# Editing a nanobody against a RelE/StbE family toxin

The nanobody covered a largely helical face of its target, a bacterial RelE/StbE family addiction module toxin. This surface combined aromatic and aliphatic side chains with a neighboring loop and several basic residues.

Target sequence: MIKSFADSETEKIWKGYKSSKLPPEIHKRAFAKLLIINSAEKEDDLRIPPGNKFEHLLGDLKDYYSIRINNQWRIQFKFLNNEAYEVQIVDYH

Starting nanobody: QVQLVESGGGLVQPGRSLRLSCAASGYELSEYSVAWYRQAPGKQRELVASIMRDGSTNYADSVKGRFTISRDNGKNTVYLQMNSLKPEDTAVYYCNVPLGKYWGQGTQVTVSS

A model of the two together, with the target as the first chain:
């Protein structure tokens, strides 16, 4: 379940509004990926579907995970006890 | 009091169709995005389809081309039309309004010969 967002643009997508700062072409897919995060009960739930390219991040981001929107964009978040925090759509360039 | 009620589930043979309904009381579904999830026994809950406030839809790869989500604002209802049903579609289906954190109790779909 999503409990918090790290930025207002990601929260807009979640609330069903358009973001002027994020590419319009990712809005539908980003929303669908947020729904997957919201329904996850444990980390392993995020491995399915395999197109999520679920990963646990390293270094300073070791408490964070990500799943893929497309080749350029991912969603980064903390995940603990079926709760997601600091959810953010990020540019992976 | 706000409630979501799923209906339309049942036992059907492979290749047949069902239409699920998600009806709301206490608020207007047209103001919200709505999602359908499913969960089979012993398996994780899976997103099936969603419809955004603006009418944009998304589908899981496993159901694309077979399932259609739609909205009837006049009846305050969201539908999931499920065609070409397969045994792997067997699950309890739940509708959800993510912003309202509302879940229905689910409707069972069983696809078996």
């Amino acid at each position: 379940m999503i409990k918090s967002f790290a930025d207002s643009e990601t929260e807009k997508i979640w609330k069903g509004y358009k973001s002027s700062k994020l590419p319009p072409e990712i809005h539908k897919r980003a929303f669908a990926k947020l729904l997957i995060i919201n329904s996850a009960e444990k980390e392993d739930d995020l491995r399915i579907p395999p197109g999520n390219k679920f990963e646990h991040l390293l270094g300073d981001l070791k408490d964070y995970y990500s799943i893929r929107i497309n080749n350029q964009w991912r969603i980064q978040f903390k995940f603990l006890n079926n709760e997601a925090y600091e959810v953010q759509i990020v540019d992976y360039h | 009091q706000v409630q979501l009620v799923e209906s339309g589930g049942g036992l059907v043979q492979p290749g047949r169709s069902l239409r699920l309904s998600c009806a709301a009381s206490g608020y207007e579904l047209s103001e919200y995005s709505v999602a359908w999830y499913r969960q089979a026994p012993g398996k994780q809950r899976e997103l099936v389809a969603s419809i955004m406030r603006d009418g944009s839809t998304n589908y899981a790869d496993s159901v694309k081309g077979r399932f259609t989500i739609s909205r009837d604002n006049g009846k305050n209802t969201v539908y999931l039309q499920m065609n070409s049903l397969k045994p792997e579609d067997t699950a309890v289906y739940y509708c959800n309004v993510p912003l309202g954190k509302y879940w229905g109790q689910g409707t069972q779909v069983t696809v078996s010969s």

Every structure and binding outcome described here was computed, not measured. Residues are numbered sequentially along each chain, not by an antibody scheme. Each step edited the parent sequence, meaning the best design up to that point, and was compared with it.

## Step 1: D54G, S56P and P98D

In the binder's CDR2, Asp54 formed a salt bridge with target Lys18 and Ser56 lay against target Lys28. In CDR3, Pro98 rested on target Trp14 and Leu35. With D54G, S56P and P98D, the parent sequence was predicted to remain the better binder. The variant had no reliable placement on the target. Losing a charge pair and putting a carboxylate on a hydrophobic patch were both plausible costs.

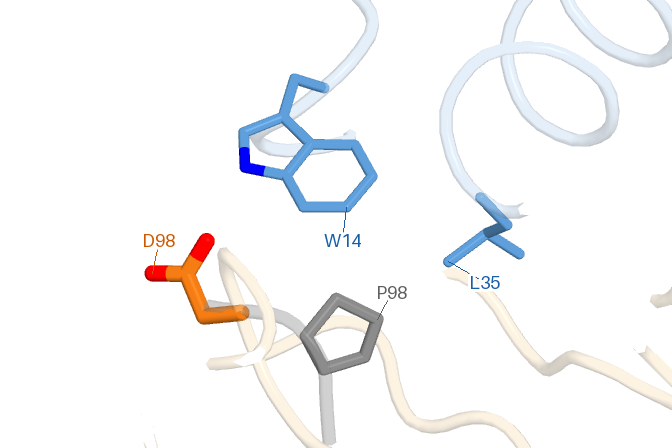
P98D beside target Trp14 and Leu35, with the old side chain gray, the new one orange and target residues blue. Throughout, dashed lines are the polar contacts of just the one model drawn; some don't hold up in repeat predictions, and the text doesn't count them.

## Step 2: M52F

Binder Met52, in CDR2, sat against target Phe31. Introducing M52F lowered the predicted affinity. No dependable binding mode emerged, perhaps because a rigid ring could not fit the space as flexible methionine did.

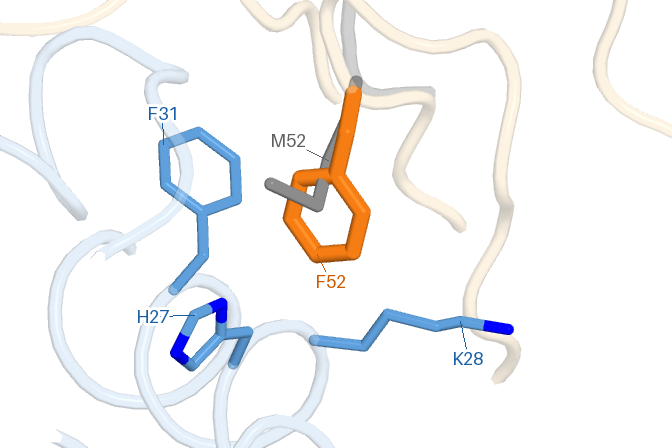
M52F with target His27, Lys28 and Phe31.

## Step 3: R53T, D54S and T57V

Binder Arg53 lay along target Gly16 and Tyr17, hydrogen bonding to the latter. Asp54 paired with target Lys18, and the Thr57 backbone hydrogen bonded to target Lys28. The modelled effect of R53T, D54S and T57V on binding was negative. The complex became uncertain, possibly because the shorter, neutral residues at 53 and 54 lost hold of the target loop.

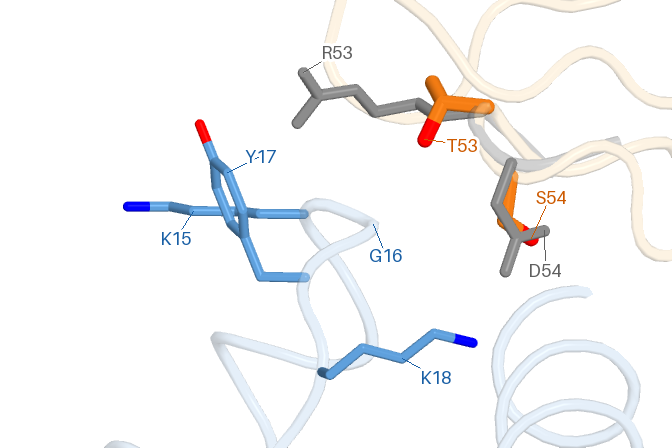
R53T and D54S, overlaid on the parent's pose, with target Gly16, Tyr17 and Lys18.

## Step 4: R53L and D54S

These edits replaced the same two binder contacts with target Gly16 to Lys18, leaving Thr57 alone. Against R53L and D54S, the parent sequence was expected to bind better. Again the nanobody found no clear position. This suggested that the pair mattered, without separating their contributions.

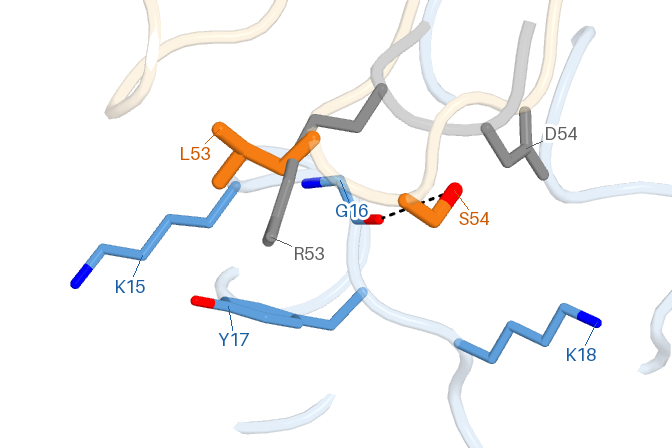
R53L and D54S with target Gly16, Tyr17 and Lys18.

## Step 5: N58S

Binder Asn58, in CDR2, hydrogen bonded to the backbone of target Lys28 and touched both Lys28 and Ala32. Introducing N58S left the predicted affinity about the same, and the edit was not kept. Serine hardly reached either residue, so the asparagine's contacts appeared dispensable.

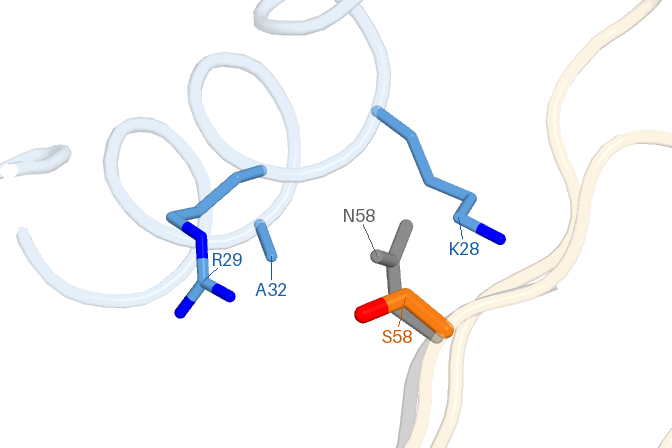
N58S with target Lys28, Arg29 and Ala32.

## Step 6: S56Q and P98W

Binder Ser56 touched target Lys28, and Pro98 met target Trp14 and Leu35. The computed effect of S56Q and P98W on binding was negative. No trustworthy arrangement was found. Tryptophan may have been too bulky, though the glutamine could also have contributed.

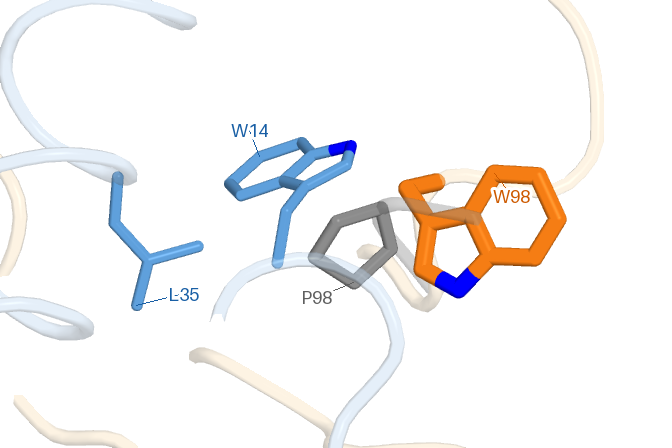
P98W, overlaid on the parent's pose, with target Trp14 and Leu35.

## Step 7: M52A

This edit shortened the binder side chain resting on target Phe31. The parent sequence was predicted to outperform M52A, whose docking was unresolved. Alanine probably left a gap. Together with step 2, this pointed to a need for both reach and flexibility.

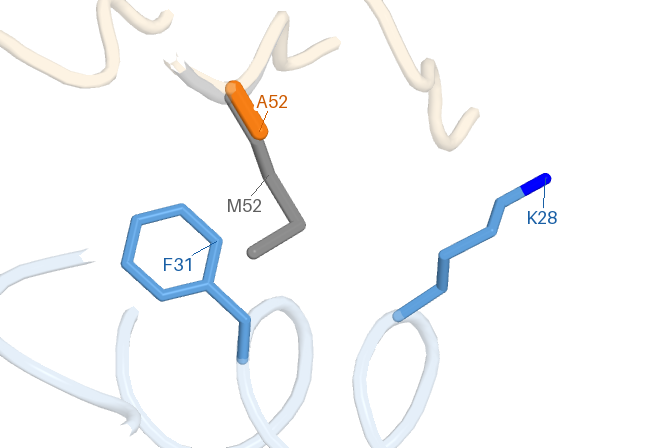
M52A, overlaid on the parent's pose, with target Lys28 and Phe31.

## Step 8: P98R

Here binder Pro98, the partner of target Trp14 and Leu35, was changed alone. Introducing P98R reduced the expected affinity, and the model no longer settled on a complex. A long, charged side chain probably suited this hydrophobic spot poorly, and proline's backbone restraint was also lost.

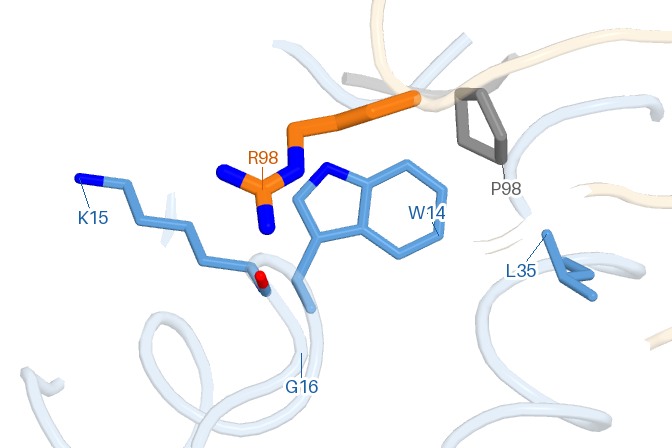
P98R, overlaid on the parent's pose, with target Trp14, Lys15 and Leu35.

## Step 9: A35L, S56A and N96T

Binder Ala35, in CDR1, contacted target Leu35. Ser56 touched target Lys28, while Asn96 in CDR3 only grazed target Asn38. The predicted effect of A35L, S56A and N96T on binding was negative. The variant's position was doubtful. Crowding by the added leucine was one possible cause, but it was never tested alone.

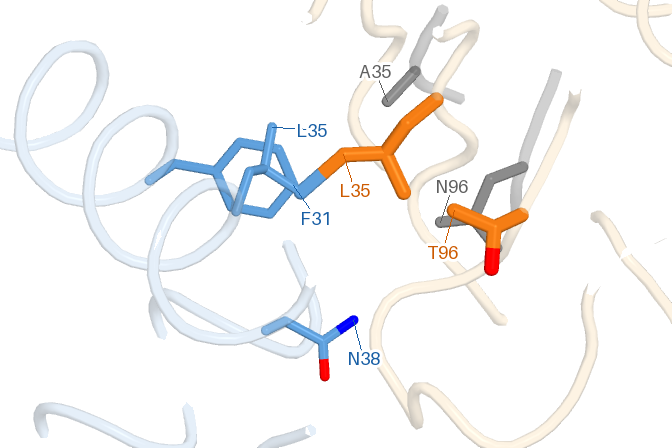
A35L and N96T with target Phe31, Leu35 and Asn38.

## Step 10: T57Y

Binder Thr57 reached target Lys28 through a backbone hydrogen bond. With T57Y, the parent sequence was roughly matched in predicted binding, and it stayed in place. Tyrosine made little contact with Lys28. Binder Asn58 lost its packing on that lysine, and framework Arg45 lost a salt bridge to target Glu41. Position 57 seemed able to accept a large ring.

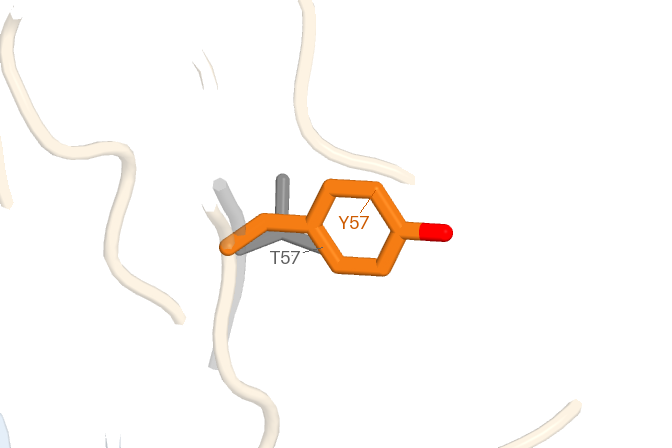
Close-up of T57Y, with no target residue near enough to be drawn.

## Step 11: M52F and T57S

These edits altered binder Met52, on target Phe31, and Thr57, backbone-bonded to target Lys28. Introducing M52F and T57S lowered the computed affinity and left no convincing placement. M52F had done the same alone, so it was the likelier cause.

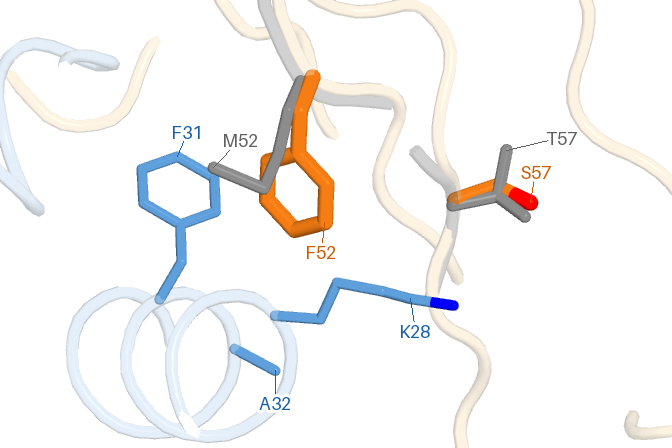
M52F and T57S, overlaid on the parent's pose, with target Lys28, Phe31 and Ala32.

## Step 12: T57W and Y59L

Binder Thr57 still held its backbone bond to target Lys28, whereas Tyr59, also in CDR2, had no consistent target contact. The modelled effect of T57W and Y59L on binding was positive, and this variant became the parent sequence.

Trp57 only brushed Lys28, and Leu59 made no lasting contact, so their own contacts did not explain the gain. Elsewhere, binder Ser50 now met target Phe31, Met52 reached target Gly16, and Leu99 reached target Trp14, while Asn58 lost its packing on Lys28. The pair may have subtly reseated the loops.

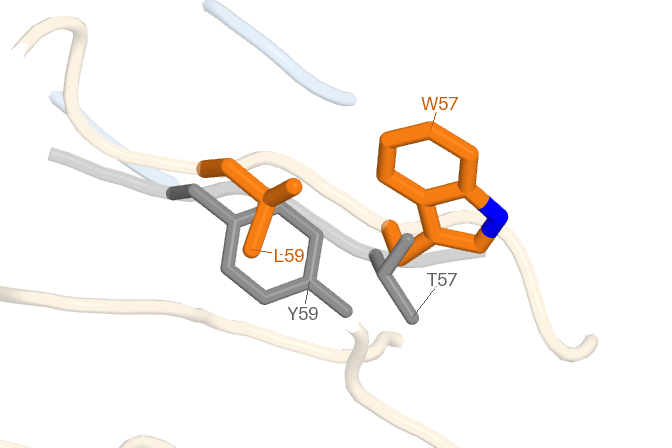
Close-up of T57W and Y59L, with no target residue within drawing range.

## Step 13: R53F, P98S and K101L

Binder Arg53 engaged target Gly16 and Tyr17, and Pro98 covered target Trp14 and Leu35. Lys101, in CDR3, touched target Met1 and sat near the like charge of target Lys3. Against R53F, P98S and K101L, the parent sequence was predicted to be the better binder by far. No credible complex remained. Disturbing two contact sites at once probably outweighed any relief of repulsion.

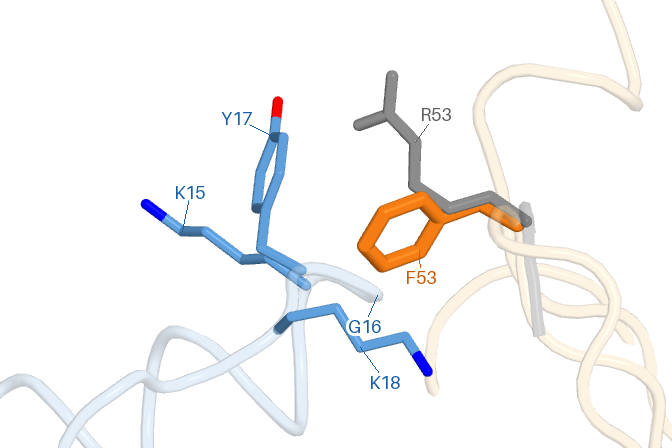
R53F, overlaid on the parent's pose, with target Gly16, Tyr17 and Lys18.

## Step 14: S50G and D54Y

Binder Ser50, in CDR2, touched target Phe31, and Asp54 paired with target Lys18. Introducing S50G and D54Y decreased the predicted affinity. The binding mode was undetermined. Tyrosine could not supply the salt bridge and glycine may have loosened the packing, so either could have been responsible.

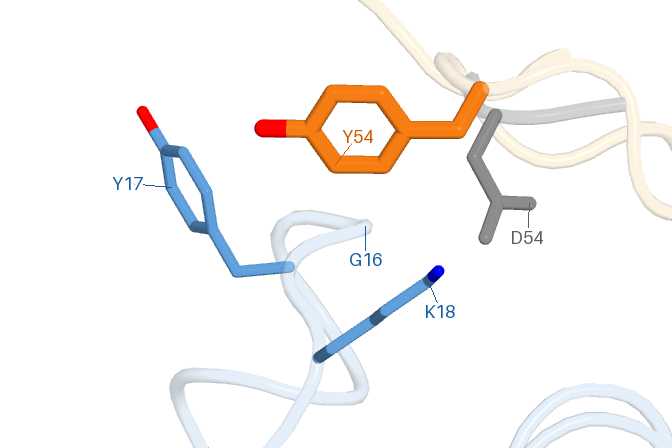
D54Y with target Gly16, Tyr17 and Lys18.

## Step 15: S56D

In the parent sequence, binder Ser56 now made only marginal contact with target Lys18 and Lys28. The computed effect of S56D on binding was positive, and the edit was carried forward.

Asp56 formed a salt bridge with Lys18 and lay against Lys28. Binder Met52 also gained contact with Lys18, although Arg45 lost its bridge to target Glu41. A carboxylate between two lysines likely complemented their charge as serine could not.

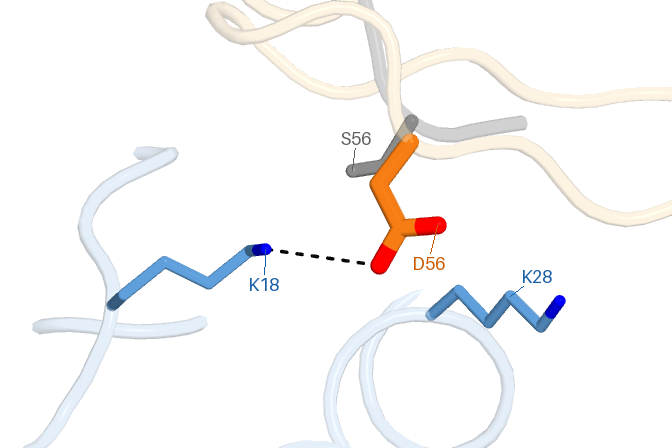
S56D with target Lys18 and Lys28.

## Step 16: N58D, P98H and L99I

Binder Asn58 touched target Ala32, Pro98 rested on target Trp14 and Leu35, and Leu99 in CDR3 contacted target Lys15. With N58D, P98H and L99I, the parent sequence was outperformed in predicted binding, and all three edits were kept.

Asp58 retained Ala32 and added a salt bridge with target Arg29. His98 hydrogen bonded to the Trp14 backbone and leaned on Trp14 and target Phe31, while Ile99 had no persistent contact. Binder Ala35 lost its packing on target Leu35, as did framework Tyr37 on target Ser39. The new charge pair was a plausible source of the gain, but this step could not isolate it.

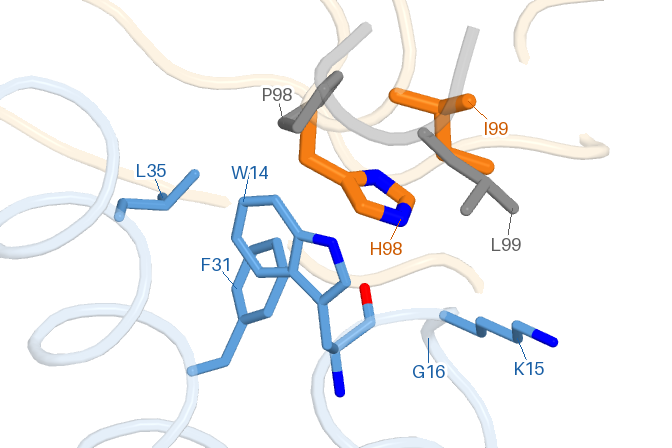
P98H and L99I with target Trp14, Lys15, Phe31 and Leu35.

## Step 17: H98P

Binder His98 contacted target Trp14 and Phe31 and hydrogen bonded to the Trp14 backbone. Introducing H98P, a return to the original residue, raised the predicted affinity, and the edit was kept.

Pro98 again rested on target Trp14 and Leu35. Binder Ala35 regained Leu35, and Tyr37 recovered both target Ser39 and its hydrogen bond to the Leu35 backbone, while framework Gln44 lost target Ile48. Compact proline probably let the helix sit closer. The previous gain therefore appeared to come from N58D, L99I or both, despite the histidine.

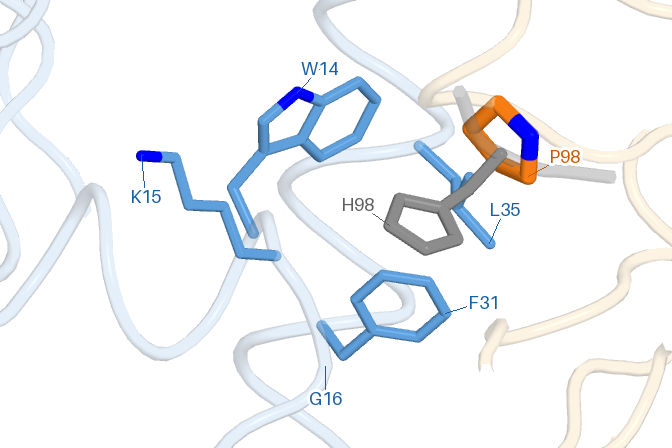
H98P with target Trp14, Phe31 and Leu35.

## The final design

The best design came from step 17 and carried S56D, T57W, N58D, Y59L and L99I. It was predicted to bind far better than the starting nanobody, with a confidently modelled interface.

Final nanobody: QVQLVESGGGLVQPGRSLRLSCAASGYELSEYSVAWYRQAPGKQRELVASIMRDGDWDLADSVKGRFTISRDNGKNTVYLQMNSLKPEDTAVYYCNVPIGKYWGQGTQVTVSS

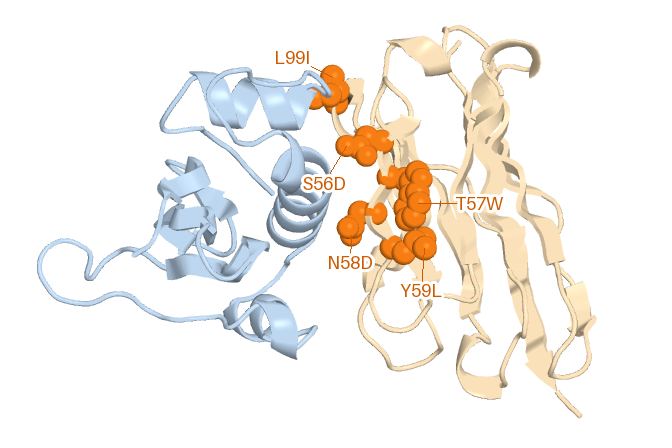
The final complex, with the target pale blue, the binder pale orange and side chains that differ from the start as orange spheres.

## What this target wants from a binder

The predictions favored closely fitted side chains over target Trp14, Phe31 and Leu35. Binder Met52 was preferred to both a ring and a short side chain, and Pro98 to arginine or histidine. Binder Ser33, Ala35, Ser50 and Ile99 completed this patch, while framework Tyr37 and Leu47 lay along the target helix.

Beside that patch, the predictions favored acidic CDR2 residues facing basic ones: binder Asp54 and Asp56 at target Lys18, and Asp58 at target Arg29. Only Asp56 was tested as a single edit. Binder Arg53 supplied a long, hydrogen-bonding partner for target Tyr17. Position 57 tolerated aromatic bulk, though tryptophan's predicted benefit was seen only together with Leu59.

The models argued against replacing Met52 or Pro98. They also suggested caution about removing Arg53 or Asp54, or enlarging Ala35, although those edits were only tried in combinations.